# Building a two-part interface on the DUF424 family protein from Fervidicoccus fontis

The target is the DUF424 family protein from Fervidicoccus fontis, possibly one domain of it.

Target sequence: MECKGFSLKVFYNERRKFVLVCDFELLGKKFVEGHYILDVSREYYEGECANEEEVAVQIKDADYVSLIGDQSVKLGINEGLVHKDAIVKVQGVPFAIFINTLT

Starting binder, a 68-residue minibinder: QRTFTVVLVPLPGDDEDEETFYVKFYDNDGDEVYEAYIRLPLDFGSSEDFAVDLFYLLRRILRSLLNQ

None of these binders has been made or tested; every structure, contact and binding effect described here is a computed prediction.

## Strand 1 and the helix beside it

The first step is a single replacement in strand 1 of the binder, valine 9 to isoleucine. The predicted affinity is essentially unchanged, so the starting design remains the parent. Val9 only grazes the target's Tyr36, and Ile9 rests on it more fully. Both side chains are nonpolar and differ by one carbon, which probably explains why so little changes.

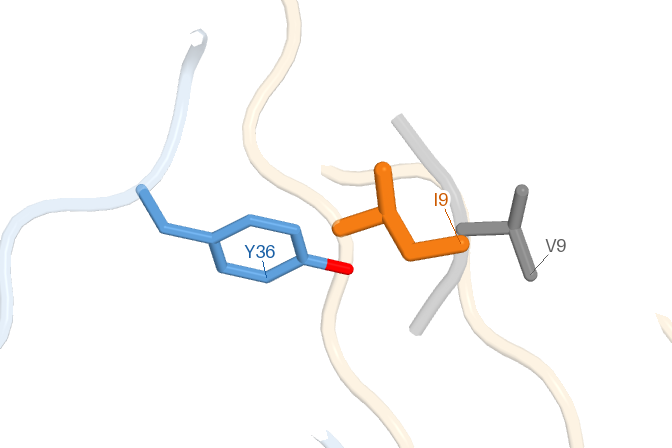
Close-up of valine 9 to isoleucine, with the old side chain in gray, the new one in orange and the target's Tyr36 in blue. Each close-up shows one of several predicted models, with close polar atoms joined by dashes; the text follows the consensus of the predictions, so the two can differ.

The next step makes three replacements: proline 10 to methionine in strand 1, and phenylalanine 55 to glutamine and arginine 59 to threonine in helix 1. A large predicted loss follows, and the parent stays. In the parent, Pro10 covers the target's His35 and Tyr36, Phe55 sits among Arg16, Phe18, Asp63, Tyr64 and Ile99, and the Arg59 side chain hydrogen-bonds to the backbone of Thr103. With all three changed, the model no longer places the binder reliably, so the new contacts cannot be read. Trading aromatic Phe55 for a polar side chain is a likely contributor, but the step does not separate the three.

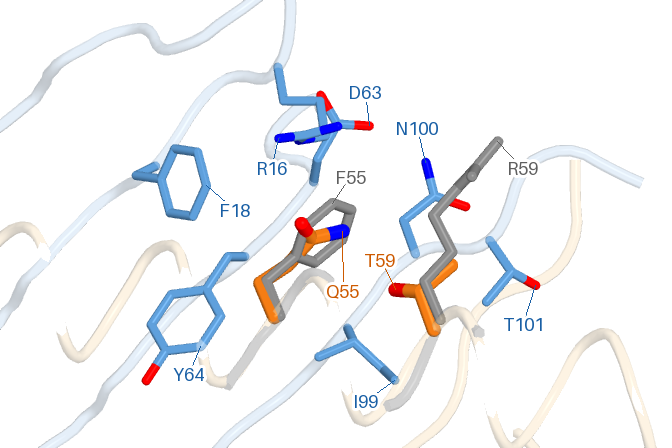
Close-up of phenylalanine 55 to glutamine and arginine 59 to threonine, with the target's Arg16, Phe18, Asp63, Tyr64, Ile99, Asn100 and Thr101.

Another three replacements go onto the same parent: arginine 2 to asparagine and valine 7 to arginine in strand 1, and alanine 51 to valine in helix 1. Taken together they leave the predicted affinity about where it was, and none is kept. Residue 2 holds the target's Thr101 through its backbone and touches Leu102, and Asn2 does the same. Arg7 keeps the old contact with Ala86, adds Val88, and hydrogen-bonds to the backbone of Asp85. Val51 reaches Phe18 and Leu20 as well as Tyr64. These extra contacts bring no predicted benefit, and the contacts do not say why.

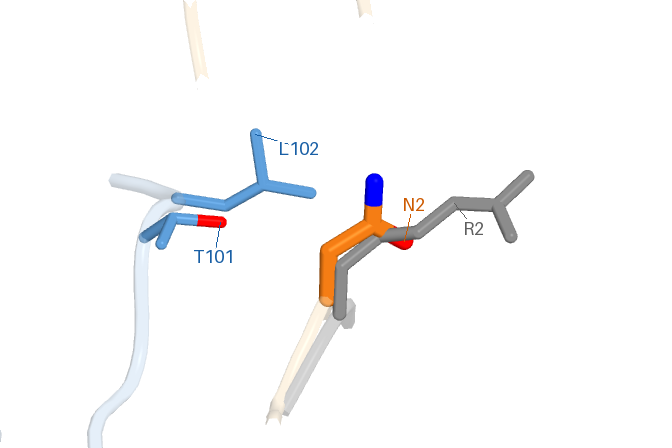
Close-up of arginine 2 to asparagine, with the target's Thr101 and Leu102.

## Strand 1 and the loop around His83

Two strand 1 replacements come next: arginine 2 to lysine and threonine 5 to serine. The modelled interface improves, and both are carried into the new parent. Lys2 keeps the backbone pairing with the target's Thr101 and the contact with Leu102, and it stays positively charged. Thr5 had hydrogen-bonded to the backbone of Leu81 and touched Val82 and Ala86; Ser5 instead bonds to the backbone of His83 and rests against that residue. Binder Tyr26 also gains contact with His83 and a hydrogen bond to the backbone of Asp85. The smaller hydroxyl side chain may suit this loop, though the two replacements share the credit.

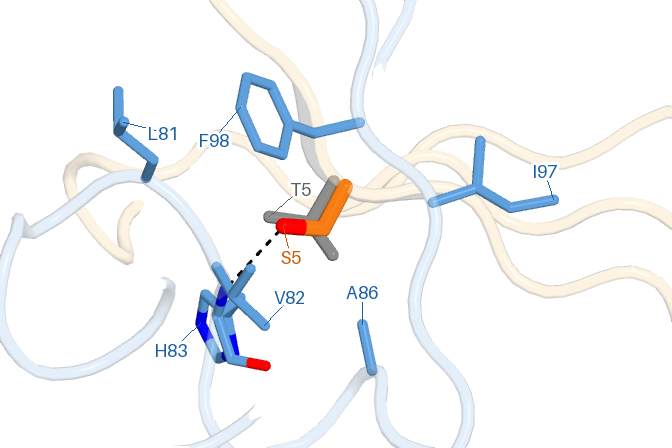
Close-up of threonine 5 to serine, with the target's Leu81, Val82, His83, Ala86, Ile97 and Phe98.

On this parent, proline 10 is changed to phenylalanine in strand 1 and serine 47 to glycine in helix 1. Together they are expected to reduce affinity greatly, and the parent stands. Pro10 covers the target's His35 and Tyr36, whereas Phe10 only brushes Tyr36. Position 47 lies lightly against Tyr44 with either residue. Contacts from Lys2, Thr3 and Ser5 thin out as well. The bulkier ring may fit poorly at position 10, but the pair is not separated here.

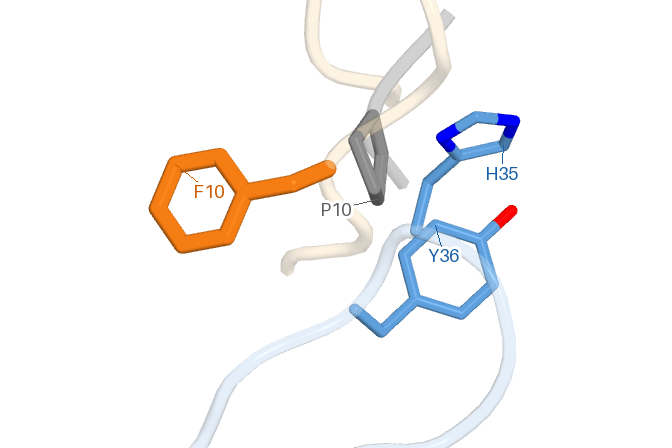
Close-up of proline 10 to phenylalanine, with the target's His35 and Tyr36.

A lone replacement follows in the binder loop near the target's His83: glycine 30 to threonine. It brings a predicted gain and joins the parent. Gly30 lies lightly against His83, while Thr30 has no lasting contact with the target. Its neighbor Asp31, however, now hydrogen-bonds to His83. Other contacts are lost, including one from the Asn28 side chain to the backbone of His83. The benefit may therefore be indirect, and the contacts explain it only in part.

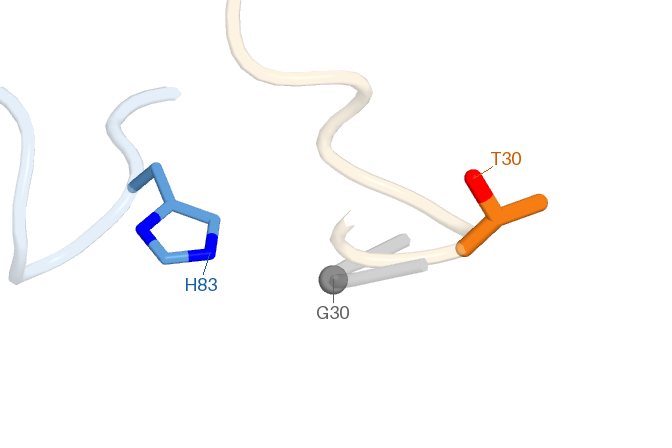
Close-up of glycine 30 to threonine, with the target's His83.

## The Pro10 edge and the start of strand 1

The next step pairs proline 10 to phenylalanine in strand 1 with leucine 62 to isoleucine near the end of helix 1. The computed affinity drops sharply, so neither is kept. Phe10 forms a backbone hydrogen bond to the target's Tyr36 but loses the side-chain cover that Pro10 gave His35 and Tyr36. Ile62 touches Thr101 just as Leu62 did. The lost cover is the more visible change, though two residues moved at once.

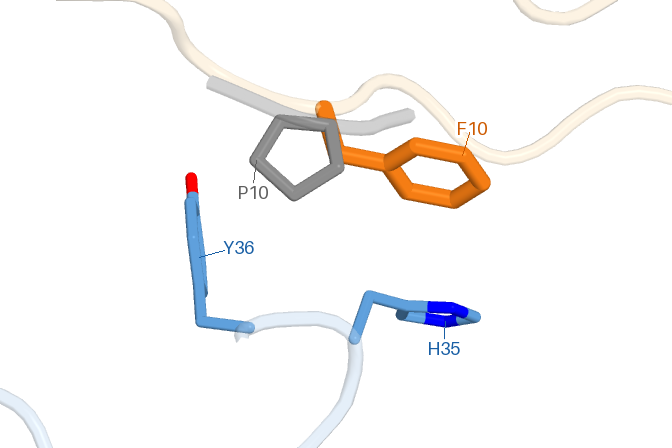
Close-up of proline 10 to phenylalanine, with the target's His35 and Tyr36.

Valine 9 to isoleucine returns by itself on the newer parent. Again the prediction hardly moves, and valine stays. Both residues touch the target's Tyr36 only lightly, and Ser5 gains a hydrogen bond to the backbone of Leu81 without visible benefit. One extra carbon at so marginal a contact probably has little to offer.

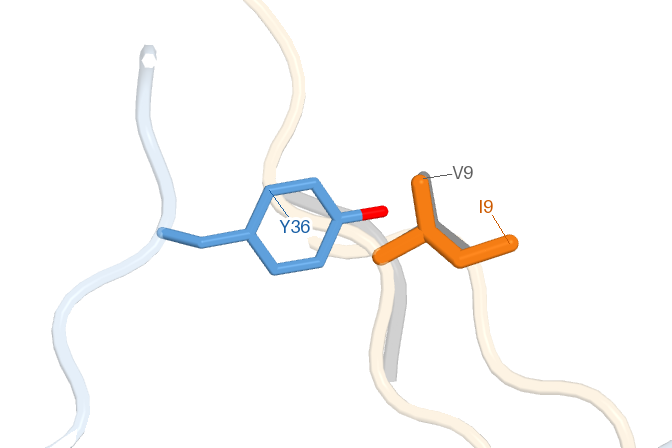
Close-up of valine 9 to isoleucine, with the target's Tyr36.

Three larger side chains then go in together: lysine 2 to tyrosine and serine 5 to tyrosine in strand 1, and alanine 51 to isoleucine in helix 1. The modelled interface deteriorates badly, and the parent is unchanged. Lys2 had paired its backbone with the target's Thr101, but Tyr2 merely grazes that residue. Ser5 gives up its hydrogen bond and contact at His83, and Tyr5 just touches Ala86. Ile51 does gain Phe11 and Phe18 beside Tyr64. Bulk at positions 2 and 5 may disturb the strand, an effect the helix contacts do not offset.

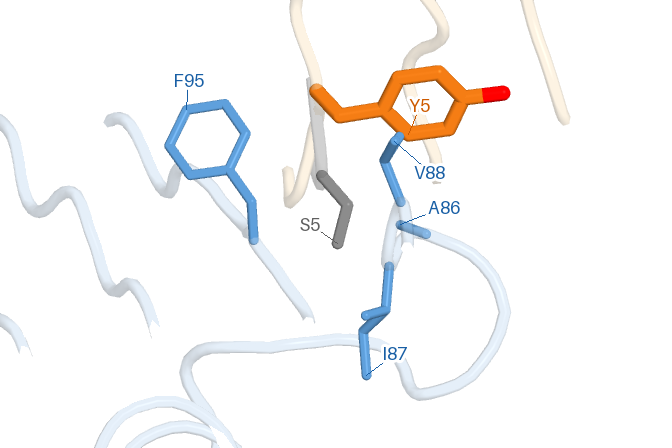
Close-up of serine 5 to tyrosine, with the old binder laid onto the new pose and the target's Ala86, Ile87, Val88 and Phe95.

In the following step, glutamine 1 becomes histidine at the binder's start, proline 10 becomes aspartate, and leucine 62 becomes arginine. A large loss is predicted, and all three are dropped. The binder shifts on the target. His1 meets Leu102 in place of Asn100, and Asp10 pairs its backbone with Ile37 while leaving His35 and Tyr36. Arg62 still touches Thr101, but Lys2 loses its backbone bonds to Asn100 and Thr101. Swapping nonpolar Pro10 for a charged residue may contribute; the combination leaves this open.

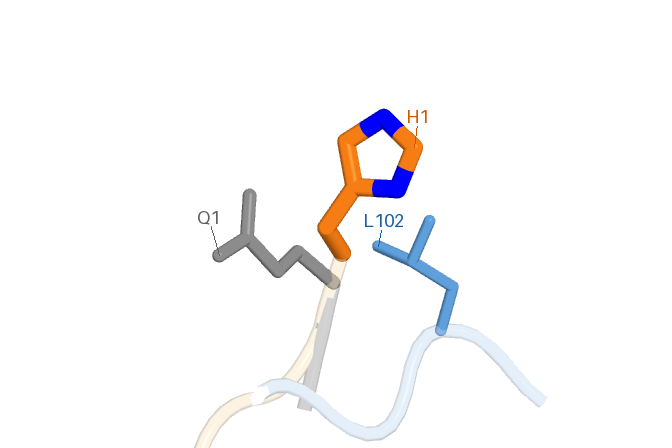
Close-up of glutamine 1 to histidine, with the old binder laid onto the new pose and the target's Leu102.

## The helix face over Phe18 and Tyr64

Attention turns to helix 1 with alanine 51 to tyrosine, valine 52 to phenylalanine and tyrosine 56 to aspartate. The trio is expected to enhance affinity, and it becomes part of the parent. Ala51 touched only the target's Tyr64, whereas Tyr51 reaches Phe11, Phe18, Leu20, Tyr44 and Tyr64. Phe52 keeps Asn13 and Phe18 and adds Glu14. Asp56 loses the hydrogen bond that Tyr56 made to the backbone of Asn13 and has no steady contact. Larger aromatic surface on a largely nonpolar patch is the likely source of the gain, but the shares of the three are unknown at this point.

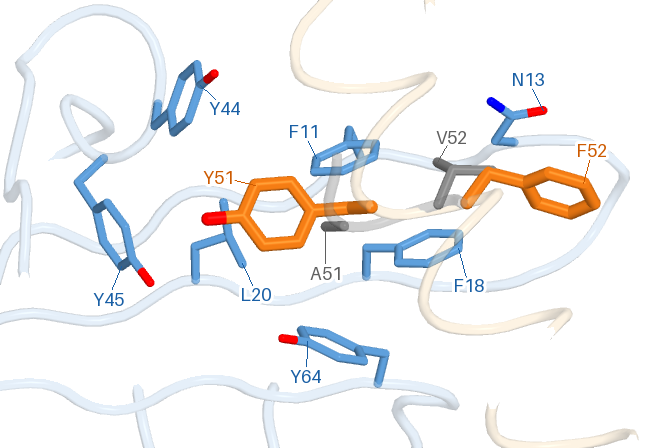
Close-up of alanine 51 to tyrosine and valine 52 to phenylalanine, with the target's Phe11, Asn13, Phe18, Leu20, Tyr44, Tyr45 and Tyr64.

Next come threonine 3 to arginine in strand 1, tyrosine 26 to histidine in strand 2 and phenylalanine 55 to tryptophan in helix 1. Predicted affinity falls steeply, and the parent holds. Trp55 keeps every contact of Phe55 and adds a hydrogen bond to the backbone of the target's Asp63, so its contacts do not account for the loss. Arg3 gives up Leu81 and the hydrogen bond to Asn100, keeping Phe98. His26 keeps His83 but loses Asp85 and Ala86. Those lost contacts are the plainer suspects.

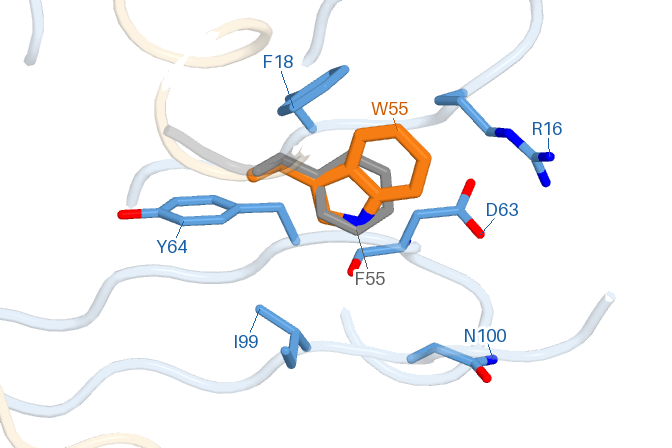
Close-up of phenylalanine 55 to tryptophan, with the target's Arg16, Phe18, Asp63, Tyr64, Ile99 and Asn100.

## Positions 10 and 51, strand edge and helix center

Proline 10 to phenylalanine is now made alone. The result is a plain predicted loss, and proline stays. Phe10 only skims the target's His35 and no longer covers Tyr36; Thr3 also loses Leu81 and Asn100. With nothing else replaced, the penalty belongs to this position, probably because the larger ring does not settle where compact proline does.

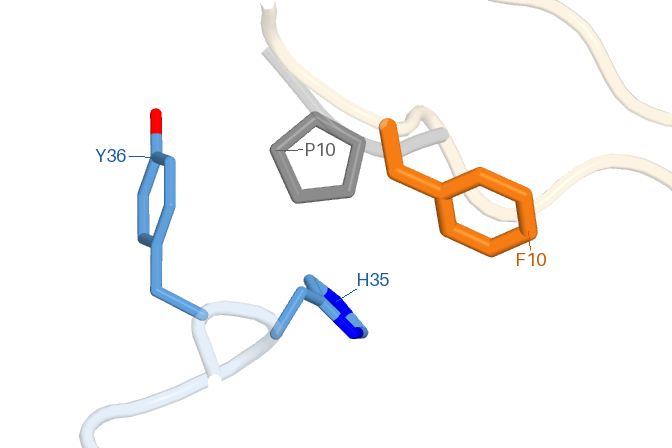
Close-up of proline 10 to phenylalanine, with the target's His35 and Tyr36.

The same proline 10 to phenylalanine is then joined by tyrosine 51 to alanine. The modelled binding weakens greatly, and the parent remains. Phe10 again has only faint contact with His35 and Tyr36. Ala51 keeps Phe11 and Phe18 and bonds through its backbone to Tyr44, but loses side-chain contact with Leu20, Tyr44 and Tyr64. Less nonpolar surface at 51 plausibly adds to the cost at 10.

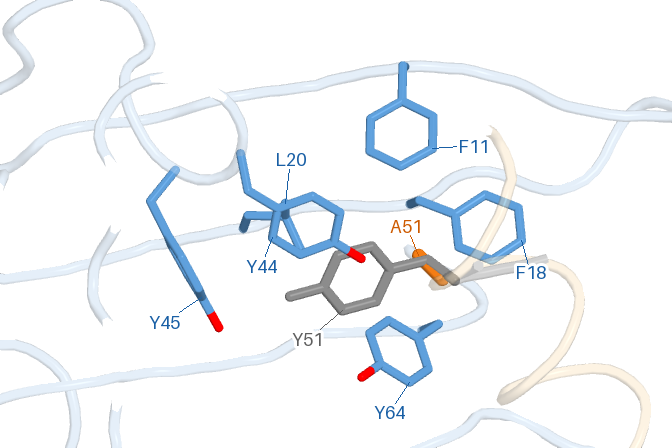
Close-up of tyrosine 51 to alanine, with the target's Phe11, Phe18, Leu20, Tyr44, Tyr45 and Tyr64.

Tyrosine 51 to alanine appears again, this time with glutamine 1 to aspartate. A plain loss is predicted, and both are set aside. Ala51 once more gives up Leu20, Tyr44 and Tyr64, while Asp1 keeps Leu102 but loses Asn100. A new salt bridge between binder Glu48 and the target's Lys9 does not make up the difference. The small side chain at 51 is a reasonable suspect, though not the only one.

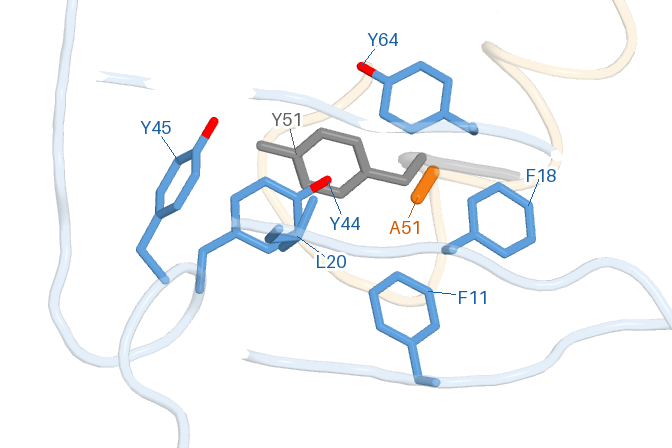
Close-up of tyrosine 51 to alanine, with the target's Phe11, Phe18, Leu20, Tyr44, Tyr45 and Tyr64.

Tyrosine 51 to isoleucine tests the position by itself. Affinity is expected to fall plainly, and tyrosine is retained. Ile51 still meets Phe11, Phe18, Leu20 and Tyr64, losing only Tyr44 among its own contacts, while Thr3 loses Leu81 and Asn100 elsewhere. A nonpolar side chain is evidently not enough in the model; the aromatic ring of tyrosine probably matters.

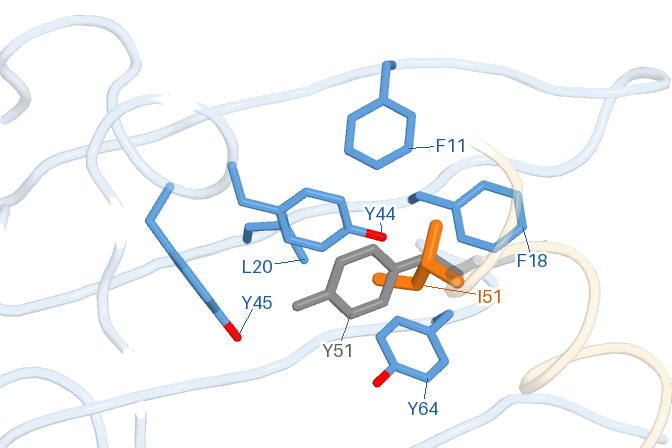
Close-up of tyrosine 51 to isoleucine, with the target's Phe11, Phe18, Leu20, Tyr44, Tyr45 and Tyr64.

Three strand 1 replacements follow: threonine 3 to serine, valine 7 to methionine and proline 10 to valine. The computed interface is much weaker, and none is adopted. Ser3 keeps Phe98 but loses Leu81 and the hydrogen bond to Asn100. Met7 adds Val88 to Ala86, yet Val10 only brushes His35 and leaves Tyr36. The thinner contacts at 3 and 10 fit the loss, without dividing it between them.

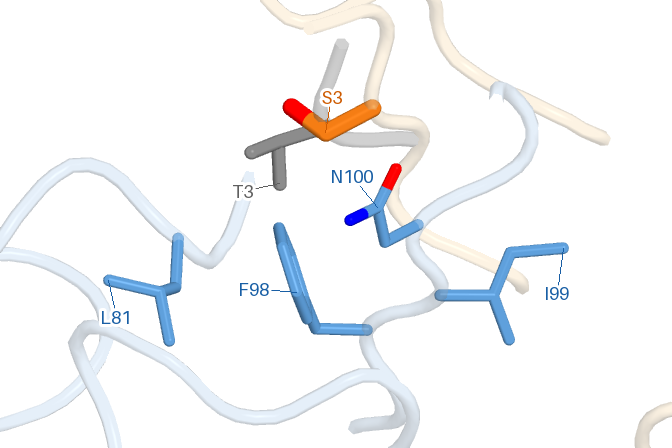
Close-up of threonine 3 to serine, with the target's Leu81, Phe98, Ile99 and Asn100.

The best design overall is therefore the parent formed at the helix step. It carries lysine 2, serine 5, threonine 30, tyrosine 51, phenylalanine 52 and aspartate 56, and is predicted to bind far more strongly than the starting design.

Final binder sequence: QKTFSVVLVPLPGDDEDEETFYVKFYDNDTDEVYEAYIRLPLDFGSSEDFYFDLFDLLRRILRSLLNQ

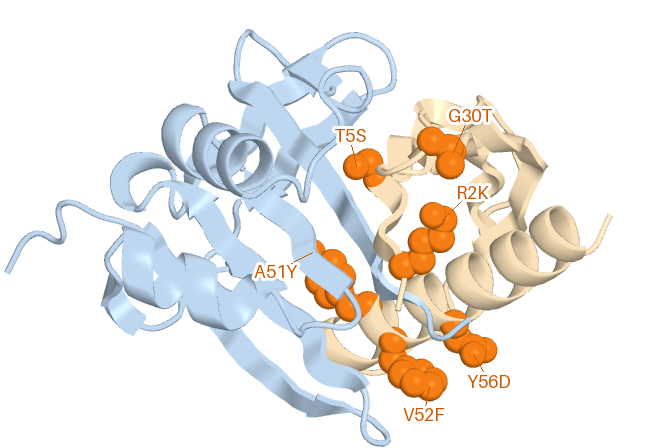
The whole final complex, with the target in pale blue, the binder in pale orange, and the side chains that differ from the start as orange spheres.

## What this target wants from a binder

The predictions favor a strand and a helix working together. Strand 1 of the binder pairs its backbone with the target's Ile97, Ile99 and Thr101, so its side chains should leave that pairing intact. Lysine at 2 and serine at 5 arrived together in a gain; tyrosine at both accompanied a large loss. Threonine at 3 touches Leu81, Phe98 and Asn100, and both steps that replaced it lost ground, though never on its account alone.

Position 10 favors proline against His35 and Tyr36. Phenylalanine is predicted to be worse there even by itself, and methionine, aspartate and valine appear only in losing combinations. Position 9 accepts valine or isoleucine equally.

On the helix, position 51 favors tyrosine across Phe11, Phe18, Leu20, Tyr44 and Tyr64. Isoleucine alone is predicted to be worse, and returning to alanine accompanied losses. Phenylalanine at 52 came with a gain but was never isolated. Phenylalanine at 55 fills a central place, and neither glutamine nor tryptophan was tried there alone.

Near His83, threonine at 30 is favored by itself, perhaps through its neighbor Asp31. What to avoid, then, is disturbing the strand pairing, uncovering Tyr36, or shrinking the aromatic contact at 51. Added contacts elsewhere did not reliably bring a predicted gain.